# Designing a minibinder against a bacterial ferredoxin subunit

The target is the ferredoxin subunit of a bacterial non-heme iron oxygenase.

Target sequence: MAEWVQATTVDAVPEGGGVEVTVNGRIVAVFRVGEEFFALDGICPHAGGPLGKGRLDGTVVTCPWHGWQFDVRTGEHCLNPNICQASFPVKVEDGKVFVQL

Starting binder: PNSLSERAMRELIEEKRETRREVRGLASDEEFFKRVYYYLRKILGGSERAARRYANRIREALQ

The predicted pose of the binder on its target:
Amino acid sequence: MAEWVQATTVDAVPEGGGVEVTVNGRIVAVFRVGEEFFALDGICPHAGGPLGKGRLDGTVVTCPWHGWQFDVRTGEHCLNPNICQASFPVKVEDGKVFVQL
Amino acid sequence: PNSLSERAMRELIEEKRETRREVRGLASDEEFFKRVYYYLRKILGGSERAARRYANRIREALQ
Repeated sequence: MAEWVQATTVDAVPEGGGVEVTVNGRIVAVFRVGEEFFALDGICPHAGGPLGKGRLDGTVVTCPWHGWQFDVRTGEHCLNPNICQASFPVKVEDGKVFVQL
Repeated sequence: PNSLSERAMRELIEEKRETRREVRGLASDEEFFKRVYYYLRKILGGSERAARRYANRIREALQ
């Protein structure tokens, strides 16, 4: 059964950027676009790079290792739709950011 | 599954050897092997023990 787990706090995630967190034995990338929050598996499927530390331009994150780009809303690779990073539901309650793993 | 075939392990070692070379200057060895561990946890069904065992084998192979 998938559970809601607190990943971080709203204030810990810079607007227009992301953070990497470790929750329940997973590395998760949490991104903030405006006041919306999105969560992807934080391990880039190419070679394991840190997606949560990638540059975020609008809704597109660029992995800092090899420059693969993903839409943070869906996890889809921007150039190859057959590549899709796991995406997790997010909710915000009382200044806390929860992800459903 | 919580195990890798010998062929899959050999291929993974070579992949990580190449990646380590490519990301030199972008990630420390500590950060690189941390990500190898978490990648293994993902593909090995979340098993901490199996991931640790295989991650150690990769670290040794890349010595």

All structures and changes in binding described here are computed predictions, not laboratory measurements.

## Round 1: A27P/K34R

What follows from a proline in the binder's loop and an arginine in its second helix? The pair is predicted to impair binding and is dropped. A27 originally grazes the target's W65, and K34 its E20 and I27. The variant cannot be placed reliably, and those faint contacts do not explain why.

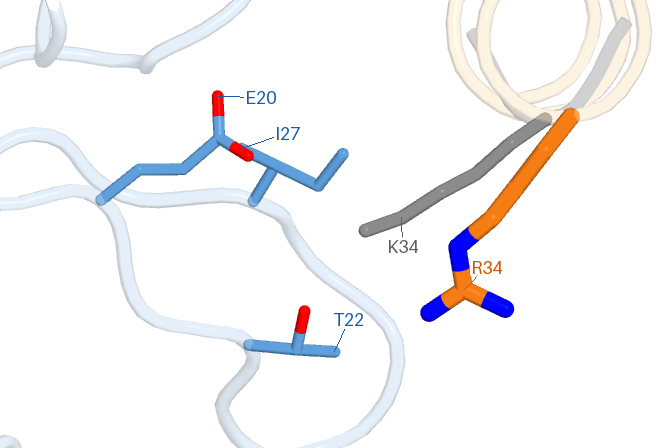
K34R near the target's E20, T22 and I27, with the old side chain gray, the new one orange and target residues blue. Throughout, dashed lines are the polar contacts of just the one model drawn; the description keeps to bonds found in a majority of the models.

## Round 2: R35F/Y39W

Does the second helix accept two new aromatic rings? The variant is a poorer predicted binder, so the starting design stays. R35 forms a salt bridge with the target's E20 and lies against P50 and W65, while Y39 rests on the target's I43. Phenylalanine cannot make that bridge and tryptophan needs more room, but with the new placement uncertain, either could be responsible.

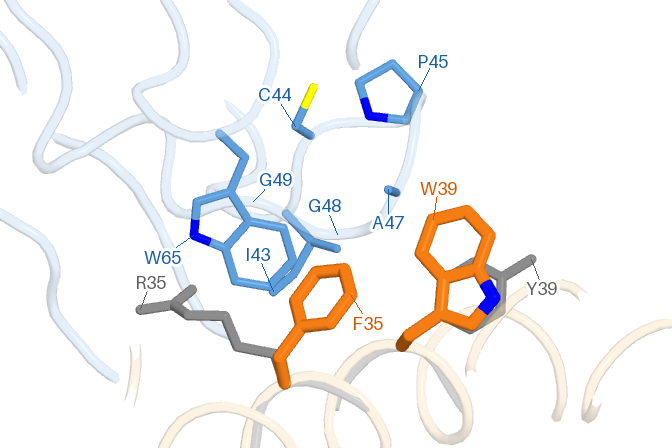
R35F/Y39W laid onto the earlier design's pose, near target residues including I43, P45 and W65.

## Round 3: E22K/Y38Q

What if the first helix has a charge reversed and the second loses a ring? The modelled interaction gets weaker, and neither replacement is kept. E22 hydrogen-bonds to the target's H66, and Y38 covers the target's I27 and I43. Glutamine plausibly suits those hydrophobic residues less well, though no dependable arrangement emerges to show it.

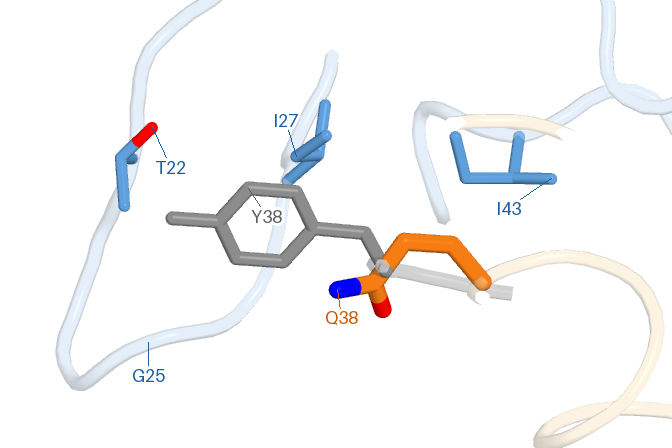
Y38Q with the target's T22, G25, I27 and I43.

## Round 4: E22D/F32M

Do milder replacements, one in each helix, behave differently? They too are predicted to impair binding and are discarded. Aspartate shortens the side chain that reaches the target's H66, and methionine removes the ring lying against its W65. Either might matter, but the variant's position is unresolved.

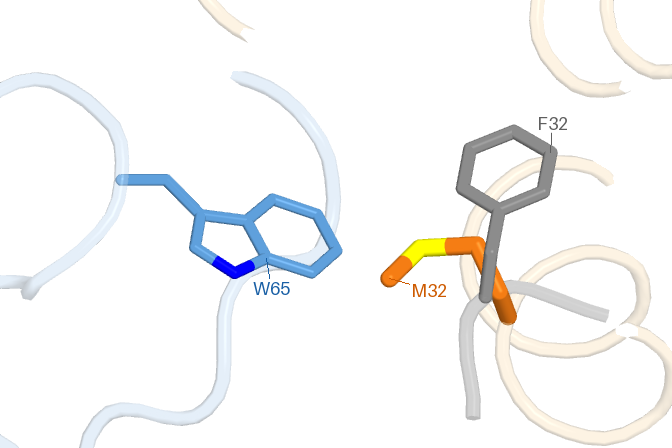
F32M beside the target's W65.

## Round 5: K16Y

How does tyrosine compare with lysine in the first helix? It gives a better predicted binder, now the best design so far. K16 only brushes the target's A47, whereas Y16 lies against it and hydrogen-bonds to its backbone. A ring tipped with a hydroxyl seems to suit this loop, offering both surface and a polar partner. The binder's T19 also gains contact with the target's H66, and Y39 with H46.

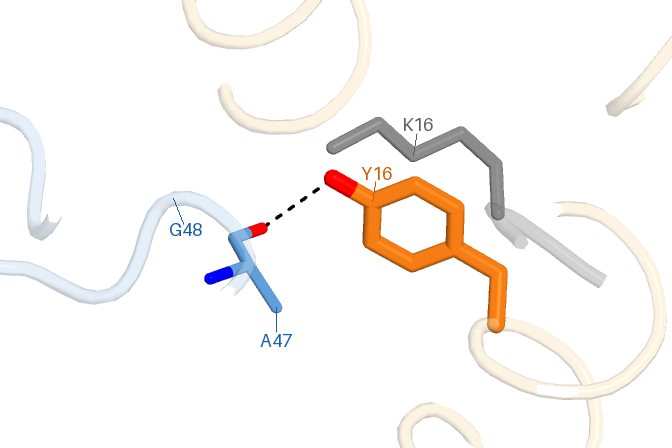
K16Y with the target's A47 and G48.

## Round 6: T19I/K42R

What do isoleucine in the first helix and arginine in the second do together? The modelled interaction gets much weaker, and both are dropped. T19 touches the target's W65 and hydrogen-bonds to H66, a bond isoleucine's side chain cannot make. K42 forms a salt bridge with the target's D41 and hydrogen-bonds to Q85 and the I43 backbone. The variant has no trustworthy placement to show what survives.

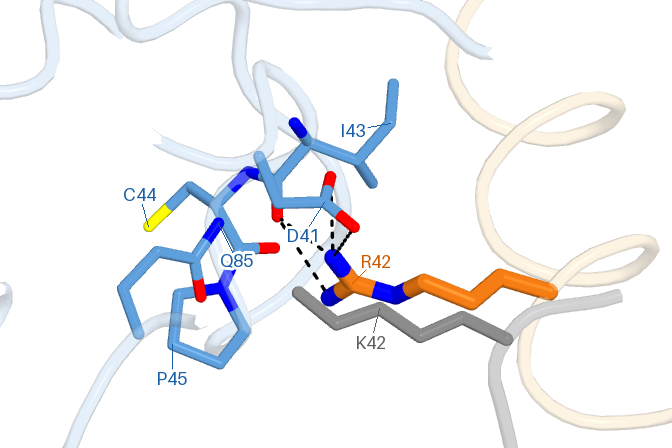
K42R near the target's D41, I43, P45 and Q85.

## Round 7: K34R/K42R

Are two lysines in the second helix interchangeable with arginines? Here the exchange is predicted to impair binding severely and is not kept. K34 skims the target's I27, while K42 holds its D41. Arginine preserves the charge with a bulkier tip, but the variant's position is too uncertain for contacts to explain the loss.

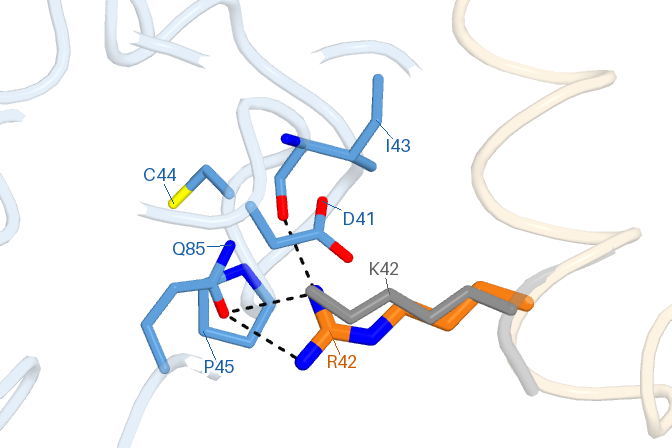
K42R beside the target's D41, I43, C44 and Q85.

## Round 8: R35Y/K42R

And if K42R comes with a tyrosine in the same helix? Predicted binding improves, and both replacements enter the best design so far. R35 pairs with the target's E20 but sits near its like-charged K53. Y35 hydrogen-bonds to both and spreads over I27, P50 and W65, plausibly adding surface while relieving repulsion. R42 retains the links to the target's D41 and I43, and the binder's K34 gains a salt bridge with E20. The contacts point toward Y35, although neither replacement is tested alone.

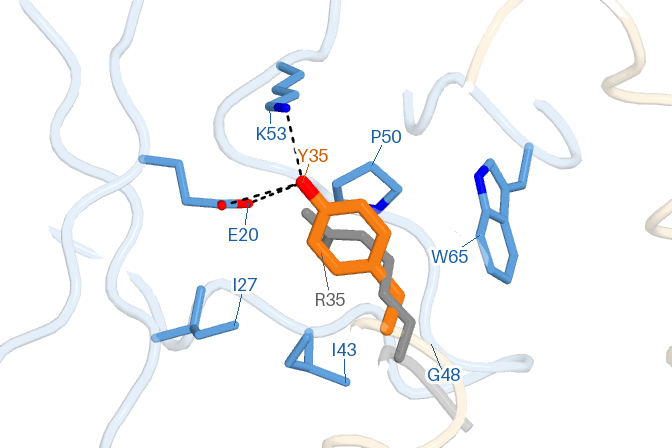
R35Y among target residues including E20, I27, P50, K53 and W65.

## Round 9: V36T

Does a hydroxyl in place of a methyl matter in the second helix? This variant is a poorer predicted binder, so valine stays. Neither side chain steadily touches the target, leaving contacts no explanation to offer. Threonine may support the binder's own fold less well.

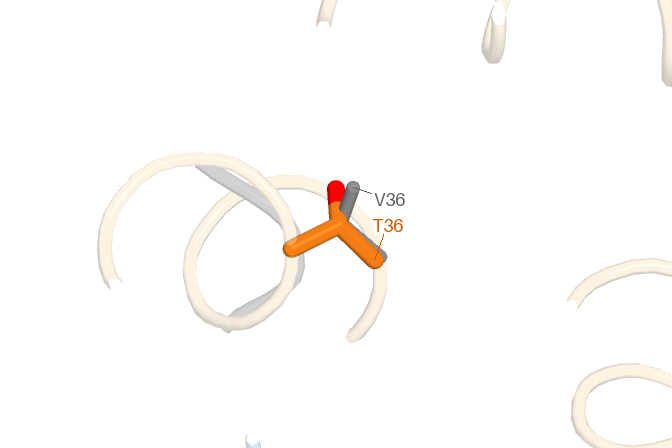
V36T, with no target residue close enough to be drawn.

## Round 10: T19I

What does this first-helix replacement do alone? It weakens the modelled interaction, and threonine is retained. I19 still lies against the target's W65 and H66 but loses the hydrogen bond to H66. A small polar side chain appears to fit here better than a larger hydrophobic one.

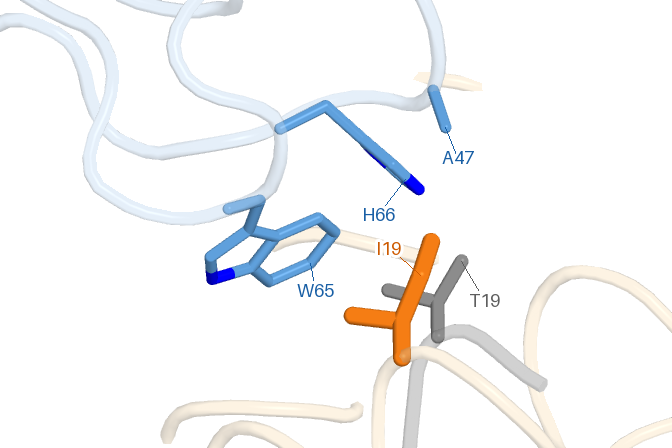
T19I with the target's A47, W65 and H66.

## Round 11: L26K/E31D

How does the binder take a lysine in its loop and a shorter acid in its second helix? It becomes a much poorer predicted binder, and the pair is set aside. L26's slight contact with the target's P64 disappears, and E31's salt bridge to the target's K53 fades to a marginal touch. Aspartate may be too short, though K26 could also contribute.

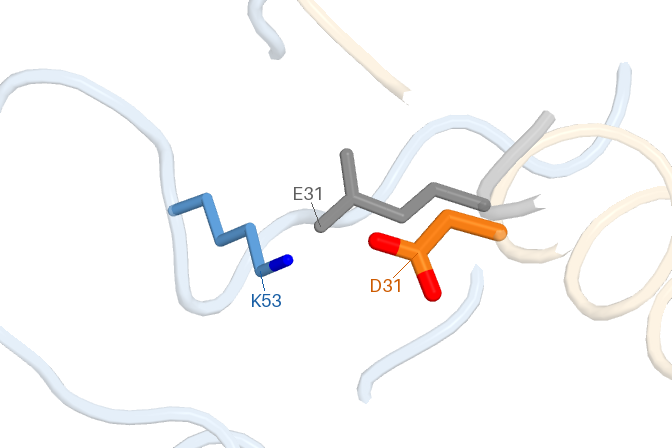
E31D beside the target's K53.

## Round 12: E31Q/F32W

What about a neutral amide and a larger ring side by side in the second helix? The modelled interaction weakens sharply, so neither stays. Glutamine lacks the charge that pairs E31 with the target's K53, and tryptophan may crowd the target's W65 where F32 fits. Both ideas are tentative, since the variant finds no reliable placement.

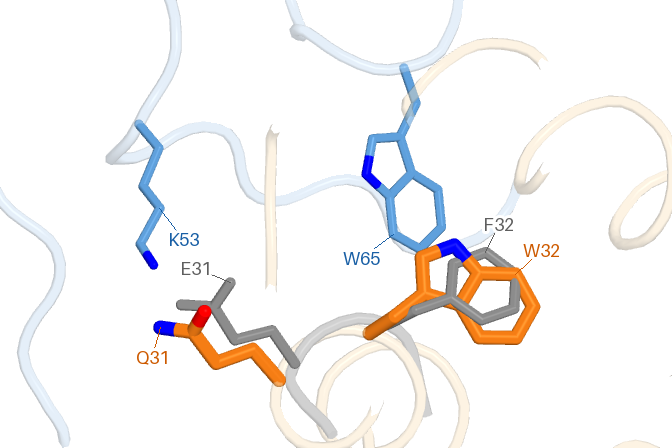
E31Q/F32W with the target's K53 and W65.

## Round 13: F32S

Can a small polar residue stand in for that phenylalanine? Serine is predicted to impair binding and is not adopted. F32 rests against the target's W65, while S32 has no lasting target contact. Y16 gains contact with W65, and K34 with the target's I27, but these apparently do not make up for the lost ring.

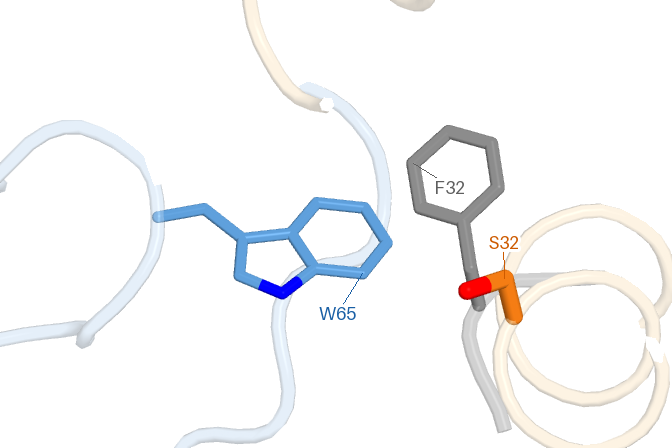
F32S beside the target's W65.

## Round 14: K34V/R42H

What happens when valine and histidine replace two basic residues of the second helix? Predicted binding falls steeply, and both are rejected. V34 loses the salt bridge to the target's E20. H42 still touches the target's I43 but loses the bond to its backbone, and its link to D41 drops from salt bridge to hydrogen bond. Although Y35 gains contact with I43, the lost charge pairs probably count for more, in unknown shares.

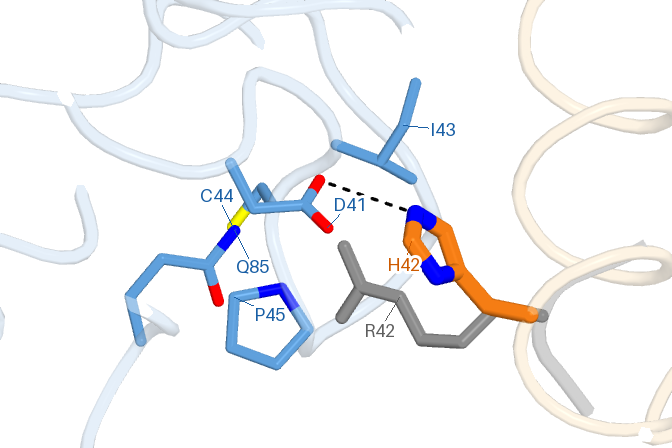
R42H near the target's D41, I43, P45 and Q85.

## Round 15: Y35S

Is a hydroxyl without the ring enough at this second-helix position? The variant is a far poorer predicted binder, so tyrosine remains. S35 keeps contact with the target's W65 but loses I27, P50 and the hydrogen bonds to E20 and K53. The ring seems to supply both surface and the reach that the hydroxyl needs.

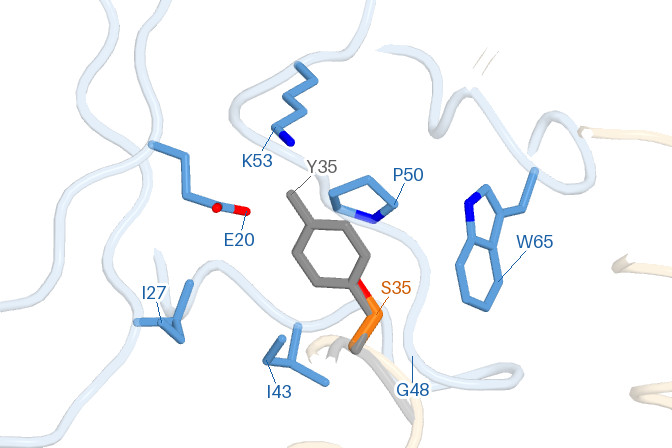
Y35S among target residues including E20, I27, P50, K53 and W65.

## Round 16: A27M

What does a longer side chain do in the binder's loop? The modelled interaction gets stronger, making this the best design so far. A27 has no consistent target contact, whereas M27 reaches the target's W65. Flexible, nonpolar methionine plausibly covers more of that ring. Meanwhile, Y35 gains contact with the target's I43 and Y39 loses it.

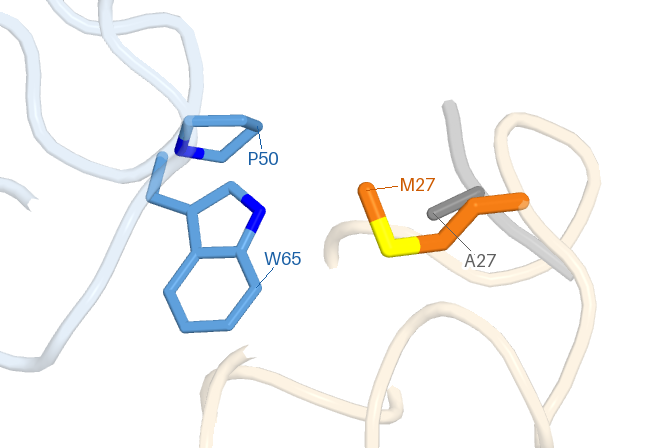
A27M with the target's P50 and W65.

## Round 17: E15D/E22R

What comes of shortening one acid in the first helix and turning another into a base? The pair is predicted to improve binding, and both are carried forward. E15 hydrogen-bonds to the target's H46, while D15 bonds to and lies against H66. E22 by now only grazes the target's W65, but the longer R22 donates a hydrogen bond to its backbone. T19 loses contact with H66, and the I43 contact passes from Y35 back to Y39. Either replacement, or both, could account for the gain.

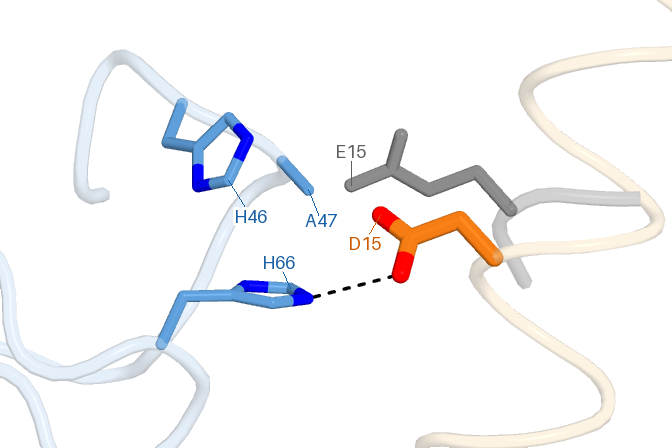
E15D with the target's H46, A47 and H66.

## Round 18: R52E

Does reversing a charge in the third helix register? Predicted binding is essentially unchanged, and arginine stays. Neither side chain makes steady contact with the target, which probably explains the indifference. Y39 loses contact with the target's I43 at no evident cost.

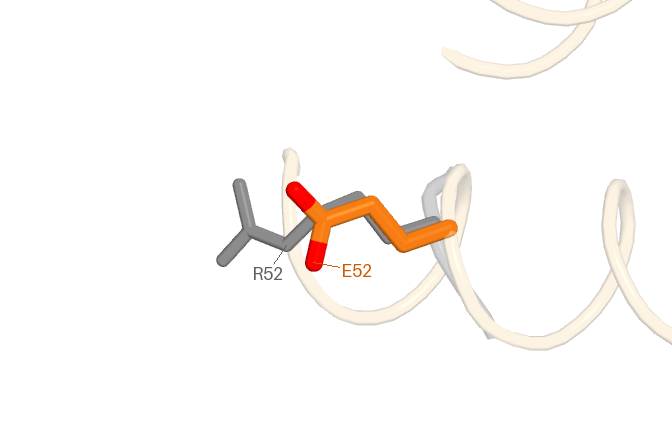
R52E, with no target residue near enough to be shown.

## What this target wants from a binder

The best design overall comes from round 17 and carries E15D/K16Y/E22R/A27M/R35Y/K42R. It is a far better predicted binder than the start, with a confidently modelled interface.

Final binder: PNSLSERAMRELIEDYRETRRRVRGLMSDEEFFKYVYYYLRRILGGSERAARRYANRIREALQ

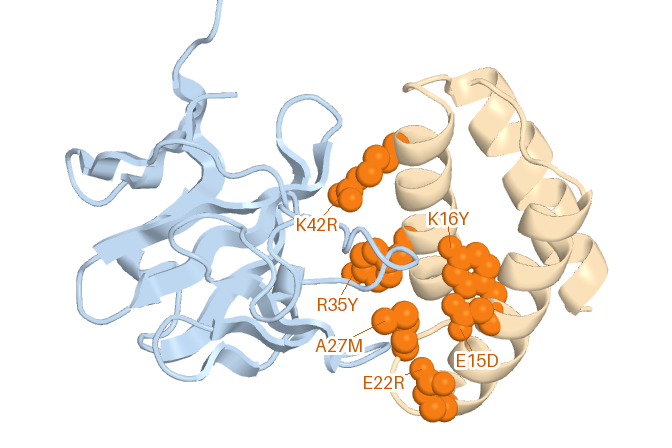
The whole final complex, with the target pale blue, the binder pale orange and side chains that differ from the start as orange spheres.

The predictions favor surrounding the target's W65 with the binder's Y16, T19, M27, F32 and Y35. Tyrosine suits positions 16 and 35, apparently by combining a ring with hydrogen bonds, to the target's A47 backbone and to its E20 and K53, respectively. The binder's Y38 covers the target's I27 and I43, while Y39 lies along I43 and H46 to G48.

Around these rings, the favored design matches charges: binder E31 with target K53, K34 with E20, and R42 with D41. The binder's D15 hydrogen-bonds to the target's H66, and R22 and R41 to the backbone of W65 and G25. Support for these pairings comes from combined replacements or from the modelled structure alone.

The predictions argue against shrinking the binder's F32 or Y35 to serine, putting isoleucine at 19, or putting threonine at 36, even though 36 has no steady target contact. Less certainly, they discourage shortening or neutralizing E31 and removing the positive charges at 34 and 42.